Side-chain changes in a nanobody modelled against pyruvate kinase from Kurthia

The target was a small, acidic protein sequence assigned to pyruvate kinase from Kurthia, possibly a single domain of it. Its binding site had two parts: a set of strands with their connecting loops, and a helical stretch in which hydrophobic side chains alternate with charged and polar ones. The binder was a nanobody of 114 residues.

Target sequence: MKAIVDRFELCLVVIELEDGTTQDIPRSQCPDEIEVGQAIDIAEDGTITIDEARTQTLQEEIDELADDLFEE

Starting nanobody: DVQLQESGGGLVQAGGSLRLSCAASGSSSFFYSRGWWRQAPGKEREFVARIDYEGETRLADSVKGRFTISIDSAENTLALQMNRLKPEDTAVYYCFARKLRVYWGQGTQVTVSS

Here is the predicted structure of the unmutated complex.
């Protein structure tokens, strides 16, 4: 399952899924280095890993323009 | 989910100023970037400005020195300050926010009379 770290709230990491919904994950279940804006993968067994390649891709797409931004 | 709503559009005389705002409602507080595009009647969409998650800005050459993009961190709202407006700035202005997908507002009309 793929998600983005949206914010921290107390002891929780709030993540956003690809469908736009959010979930709360205990901070203790996440890698210590977890940060807002990272892409993560949640395995079927609940293991959370940071997807560094996808994080970098999403960051590099900031300036992709025009026709992609206007597709509904 | 995220919904974006623009405000601050209207009619202004050339040389005047307007400040557009874009409020995000919904569950998200993080976006990789937020910004503005515009479209005048009968013309193609035109990039105006964006600000990224690190605070770095980019503006179209046609608006550099006149427009400023910012985020009000207290209210987490996107703003576009438009100074020295010209008739050619007349358009519908759309805000956008990028995360896993791109979210768009419905647009706000800006009309600059000569």
């Amino acid at each position: 399952m793929k998600a983005i770290v949206d914010r921290f709230e107390l002891c929780l990491v709030v993540i956003e899924l690809e469908d736009g919904t959010t979930q709360d994950i205990p901070r203790s279940q996440c890698p210590d280095e977890i940060e807002v804006g990272q892409a993560i993968d949640i395995a079927e067994d609940g293991t959370i890993t940071i997807d560094e390649a996808r994080t970098q891709t999403l960051q590099e797409e900031i300036d992709e323009l025009a026709d992609d931004l206007f597709e509904e | 989910d995220v919904q974006l709503q623009e405000s601050g559009g209207g009619l202004v005389q050339a040389g005047g100023s307007l400040r557009l705002s874009c409020a995000a409602s919904g569950s998200s507080s993080f976006f990789y970037s937020r910004g503005w595009w515009r479209q005048a009647p009968g013309k193609e969409r035109e990039f105006v400005a964006r600000i990224d998650y690190e605070g770095e800005t980019r503006l179209a050459d046609s608006v550099k020195g006149r427009f400023t993009i910012s985020i009000d961190s207290a209210e987490n709202t996107l703003a576009l300050q438009m100074n020295r407006l010209k008739p050619e700035d007349t358009a519908v202005y759309y805000c956008f926010a990028r995360k896993l997908r791109v979210y768009w507002g419905q647009g706000t009309q800006v009309t600059v009379s000569s």

All structures and binding effects were computed with a model, and none was measured. Residues are numbered sequentially along each chain, without an antibody numbering scheme. Every mutation was in the nanobody, and each candidate was built on and compared with the template, meaning the best design up to that point.

1. The first candidate carried S29R and S33L, both in CDR1. S29 had hydrogen-bonded to target D6 through backbone and side chain, while S33 only grazed target I62. The pair was predicted to be a wash, and the starting design remained the template. L33 rested against target I62 and A66. R29 kept the backbone bond but lost the side-chain bond, and it brought a positive charge close to target R7. A hydrophobic gain may have been cancelled by that repulsion.

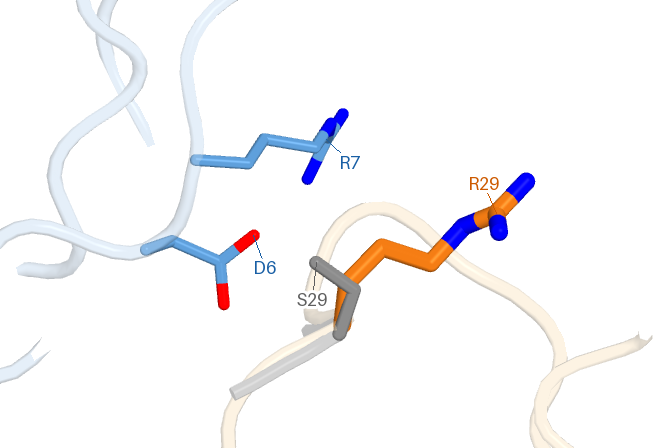
S29R is shown beside target D6 and R7, with the old side chain in gray, the new one in orange and target residues in blue. Each close-up shows one of several predicted models, with close polar atoms joined by dashes; the discussion ignores those that don't recur across predictions.

2. Next, S33A was combined with R98K in CDR3. S33 had made little contact, and R98 had lain against target E61 and hydrogen-bonded to the backbone of target E64. The modelled complex suggested that these mutations tightened binding, and the candidate became the template. A33 settled against target I62, while K98 formed a salt bridge with target E61 and touched L65. A methyl group suits a hydrophobic neighbour and a lysine suits a carboxylate, so either mutation could have contributed.

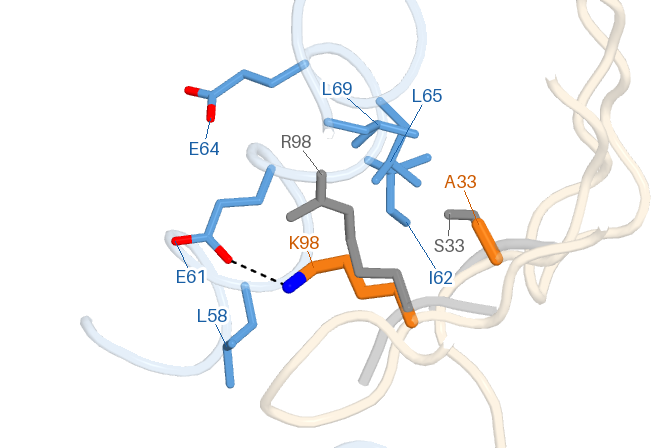
R98K and S33A are shown with target L58, E61, I62, E64, L65 and L69.

3. This candidate paired S28N with Y32F in CDR1. S28 brushed target D6, R7 and E16. Y32 bridged the two parts of the site, touching target I4, G37, L58, Q59 and I62 and hydrogen-bonding to the G37 backbone. The binder ended up with about the same predicted binding, so the template stayed. N28 remained peripheral, and F32 lost the hydrogen bond but kept most of the packing. The ring therefore seemed to matter more than its hydroxyl.

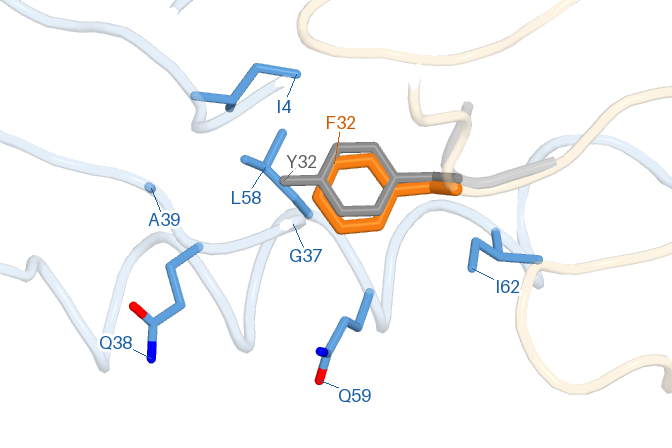
Y32F is shown among target I4, G37, Q38, A39, L58, Q59 and I62.

4. Y32S, made alone, replaced the ring that lay between the target's strands and helix with a short polar side chain. Its predicted effect was to reduce binding, and it was discarded. S32 reached only target I62. Although the nanobody's F30 picked up a contact with target I4, serine was probably too small to cover the hydrophobic surface that tyrosine had buried.

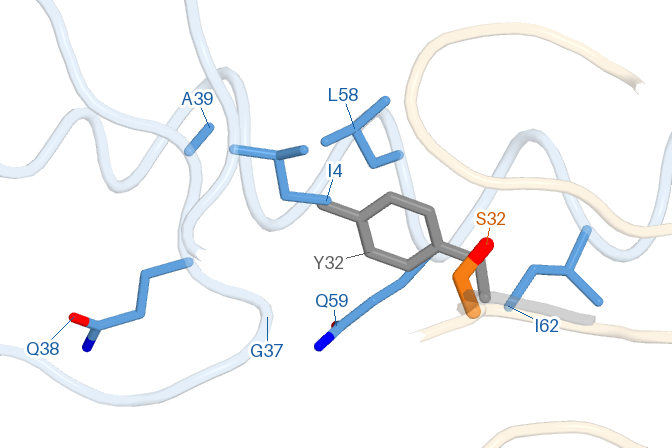
Y32S is shown with target I4, G37, Q38, A39, L58, Q59 and I62.

5. Y32E was tested together with Y53F in CDR2. Y32 spanned strand and helix, while Y53 lay against target Q59 and I62 and hydrogen-bonded to Q59. The combination was likely a setback, according to the model, and was dropped. E32 retained only target L58 and I62, and F53 touched only Q59, without the hydrogen bond. A carboxylate is a poor match for a greasy patch on an acidic protein, but the lost hydroxyl at position 53 may have shared the blame.

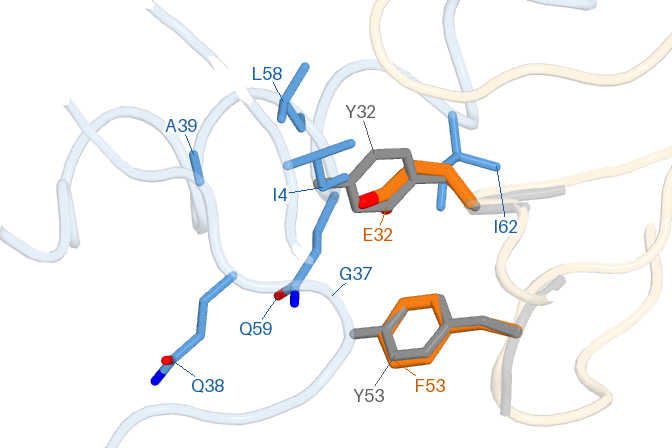
Y32E and Y53F are shown with target I4, G37, Q38, A39, L58, Q59 and I62.

6. Here Y32K accompanied Y103V in CDR3. Y32 had its broad contact around target I4, L58 and I62, whereas Y103 merely skimmed target E16 and G20. Modelling suggested that the pair loosened binding greatly, and the template was kept. The model could not place this nanobody reliably, so no new contacts could be read. Putting a charge on a hydrophobic patch is a plausible cause, although Y103V may also have contributed.

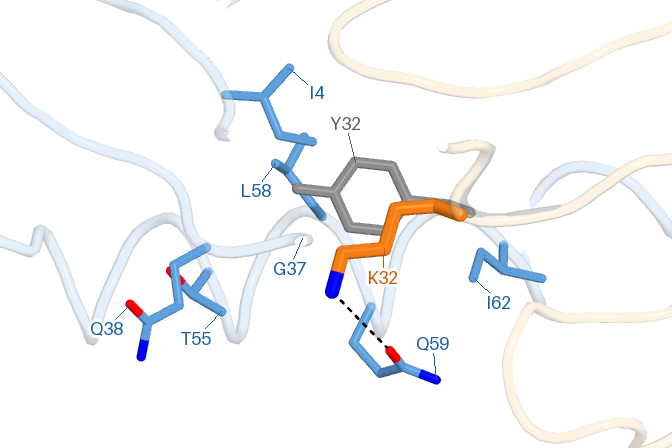
Y32K is shown with target I4, G37, Q38, T55, L58, Q59 and I62.

7. L100M changed a CDR3 leucine that sat against target I4, L17, E18 and L58. The binder was predicted to bind about as well as before, and leucine was retained. M100 kept target I4, L17 and E18, exchanging L58 for E16. The position apparently accepted either of these similarly sized hydrophobic side chains.

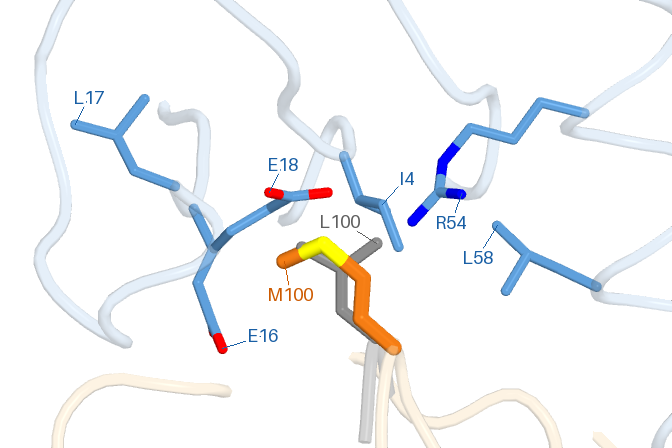
L100M is shown with target I4, E16, L17, E18, R54 and L58.

8. D52V altered a CDR2 aspartate whose contact was with target I62. The variant reduced computed binding and was not carried forward. V52 still touched I62, and valine might seem the better partner for an isoleucine. However, the nanobody's neighbouring Y53 lost its hydrogen bond and its packing against target Q59 and I62. The aspartate may have helped to shape the loop so that Y53 faced the helix.

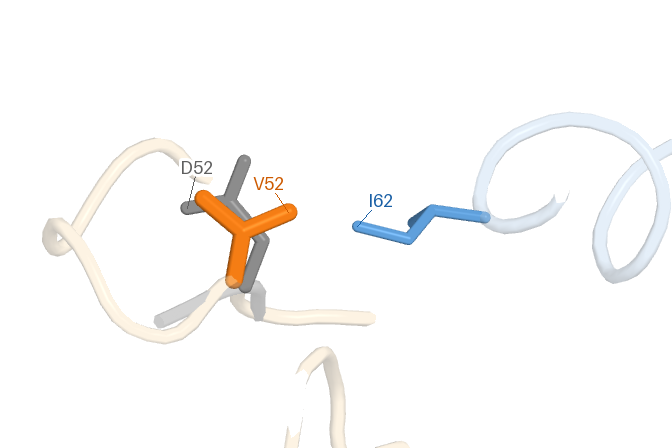
D52V is shown beside target I62.

9. S29T and F30Y were made together in CDR1. Both original residues hydrogen-bonded through their backbones to target D6; S29 also touched target R7, and F30 lay over target D6, V36 and G37. The pair was a predicted setback, leaving the template unchanged. T29 lost the R7 contact but added a hydrogen bond to D6, and Y30 reproduced the contacts of phenylalanine. These small differences did not explain the decline.

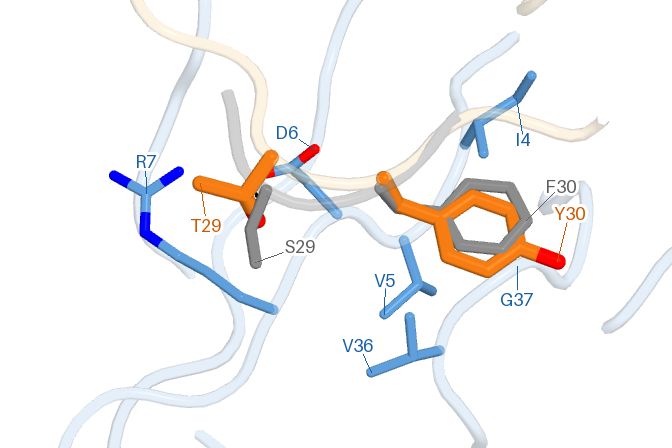
F30Y and S29T are shown with target I4, V5, D6, R7, V36 and G37.

10. Y32N put a small amide in place of the ring that contacted target I4, G37, L58, Q59 and I62. The modelled complex indicated looser binding, and tyrosine stayed. Like serine, N32 reached only target I62, and the nanobody's Y53 also lost contact with that residue. The agreement between these two single mutations suggested that a small polar group could not substitute for the ring.

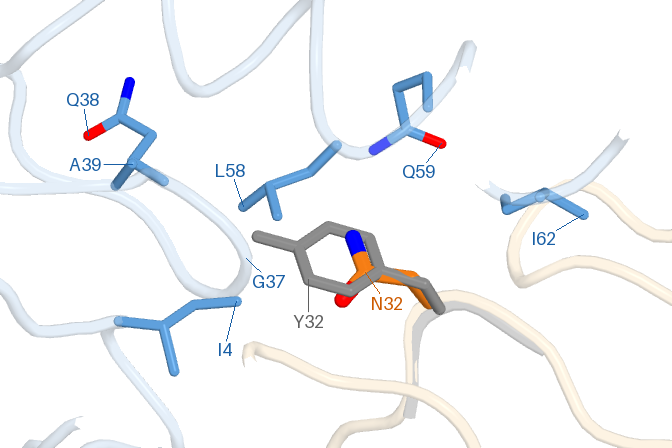
Y32N is shown among target I4, G37, Q38, A39, L58, Q59 and I62.

11. Two CDR2 residues were shortened by Y53T and R58S. Y53 had engaged target Q59 and I62, and the nanobody's R58 had leaned on target A66. The binder ended up binding worse in the prediction, and both mutations were rejected. Neither T53 nor S58 kept a lasting contact with the target. They were probably too short to reach the helix, though their separate costs remained unknown.

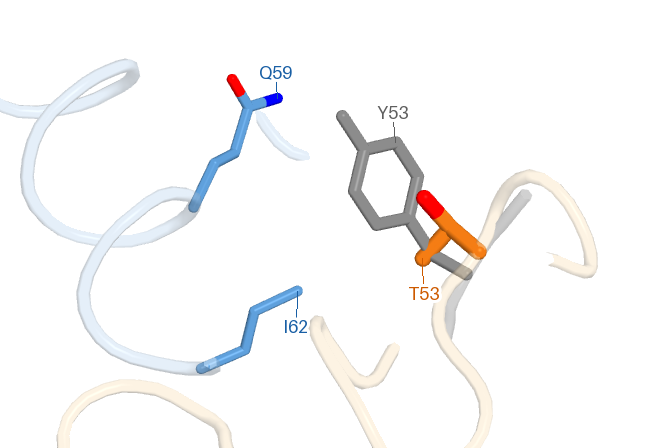
Y53T is shown with target Q59 and I62.

12. This candidate carried F30H, D52N and Y103N, one in each CDR. F30 covered target D6, V36 and G37, D52 touched target I62, and Y103 lay at the fringe near target E16 and G20. Together the mutations sharply reduced predicted binding, and the template stood. H30 and N52 preserved the earlier contacts, N103 had no persistent partner, and the nanobody's framework residues W37 and F47 lost interactions with target L65. These changes did not clearly account for so large a drop. A more polar ring at position 30, or the loss of the ring at 103, might have been involved.

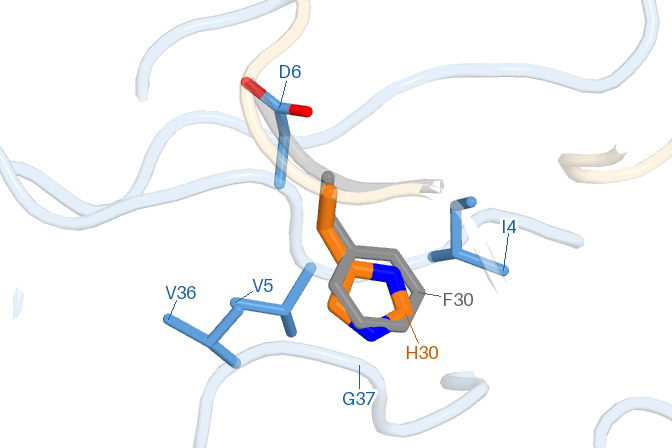
F30H is shown with target I4, V5, D6, V36 and G37.

13. S28G removed a CDR1 side chain that only brushed target D6, R7 and E16. This single mutation was likely an improvement in the model, and the candidate became the template. G28 itself still made little contact. The nanobody's K98 gained a contact with target L58, but K99 lost its salt bridge to target D6, so the contacts offered no clear explanation. Glycine allows backbone angles that other residues disfavour and may have let the loop sit more comfortably.

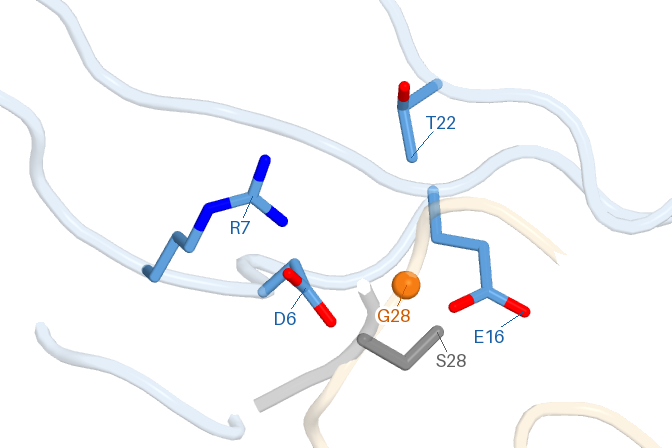
S28G is shown near target D6, R7, E16 and T22.

14. S27D in CDR1 was combined with V102D and Y103F in CDR3. In the template, S27 grazed target G20, V102 touched target L65, and Y103 grazed target E18. The modelled complex pointed to tighter binding, and all three mutations entered the template. D27 formed a salt bridge and a backbone hydrogen bond with target R7, and it also hydrogen-bonded to target T22. D102 had no stable contact and F103 stayed marginal, while the nanobody's R101 engaged target E18. Pairing an aspartate with a rare positive charge on this target was the most evident explanation, but S27D was not tested alone.

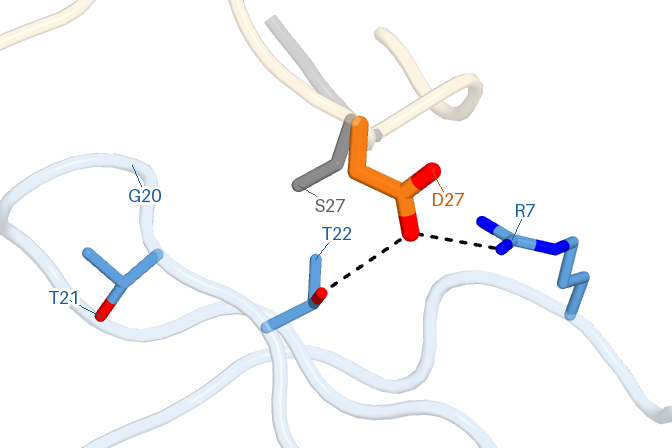
S27D is shown with target R7, G20, T21 and T22.

15. S29N was paired with F96Y in CDR3. S29 hydrogen-bonded to target D6 through backbone and side chain, and F96 rested on target L65. The two mutations had essentially no predicted effect on binding and were not adopted. N29 kept only the backbone bond, and Y96 still contacted L65. The main-chain link and the aromatic ring both survived, which may explain the tolerance.

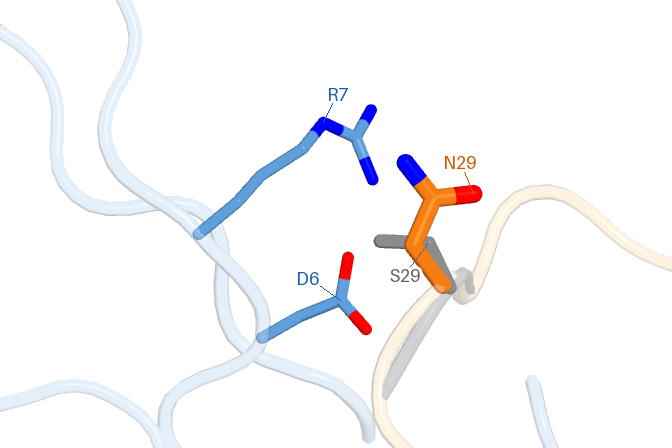
S29N is shown beside target D6 and R7.

16. G28K and Y32R introduced positive charges into CDR1. G28 lay lightly against target D6, R7, E16 and T22, and Y32 occupied its patch between strand and helix. The model judged the pair a major setback, and the template was retained. K28 found no steady partner. R32 touched target I4, L58 and I62, hydrogen-bonded to the L58 backbone and formed a salt bridge with target E61. However, the nanobody shifted on the target, and its S29 lost the backbone bond to target D6. The new salt bridge apparently could not offset the disturbed fit, to which either mutation might have contributed.

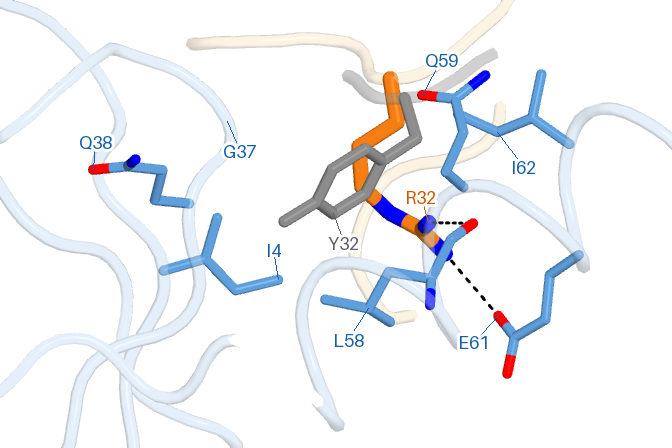
Y32R is shown with target I4, G37, Q38, L58, Q59, E61 and I62.

The best design overall was candidate 14, which carried S27D, S28G, S33A, R98K, V102D and Y103F. It was predicted to bind far better than the starting nanobody, and its interface was modelled with confidence.

Final nanobody: DVQLQESGGGLVQAGGSLRLSCAASGDGSFFYARGWWRQAPGKEREFVARIDYEGETRLADSVKGRFTISIDSAENTLALQMNRLKPEDTAVYYCFAKKLRDFWGQGTQVTVSS

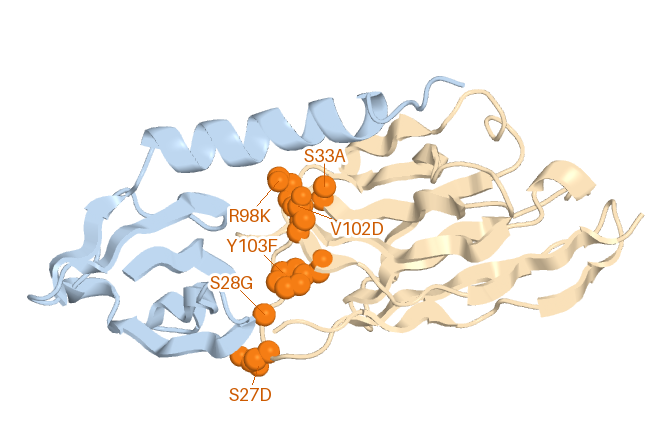
The whole final complex is shown with the target in pale blue, the nanobody in pale orange and the side chains that differ from the start as orange spheres.

On this target, the predictions favoured an aromatic ring at nanobody position 32, covering target I4, L58 and I62. Tyrosine or phenylalanine served, whereas every candidate with a small polar or charged residue there fared worse. Along the target's helix, the favoured design placed A33 and Y53 against I62, F96 against L65, K98 beside E61, and R50 and R58 beside D63. Along the target's strands and loops, it used the backbones of S29 and F30 to bond to D6, a hydrophobic residue at 100 against I4, K99 beside E16 and D27 beside R7, with glycine at 28 in the adjoining loop.

The predictions argued against valine at nanobody position 52 and against shortening 53 and 58 together. More tentatively, since these mutations came in combinations, they favoured keeping phenylalanine at 30 and an aromatic ring at 103. Although the target was acidic, extra positive charge in CDR1 brought no predicted gain. The favoured charges sat beside specific opposite partners and left the hydrophobic centre of the site to uncharged side chains.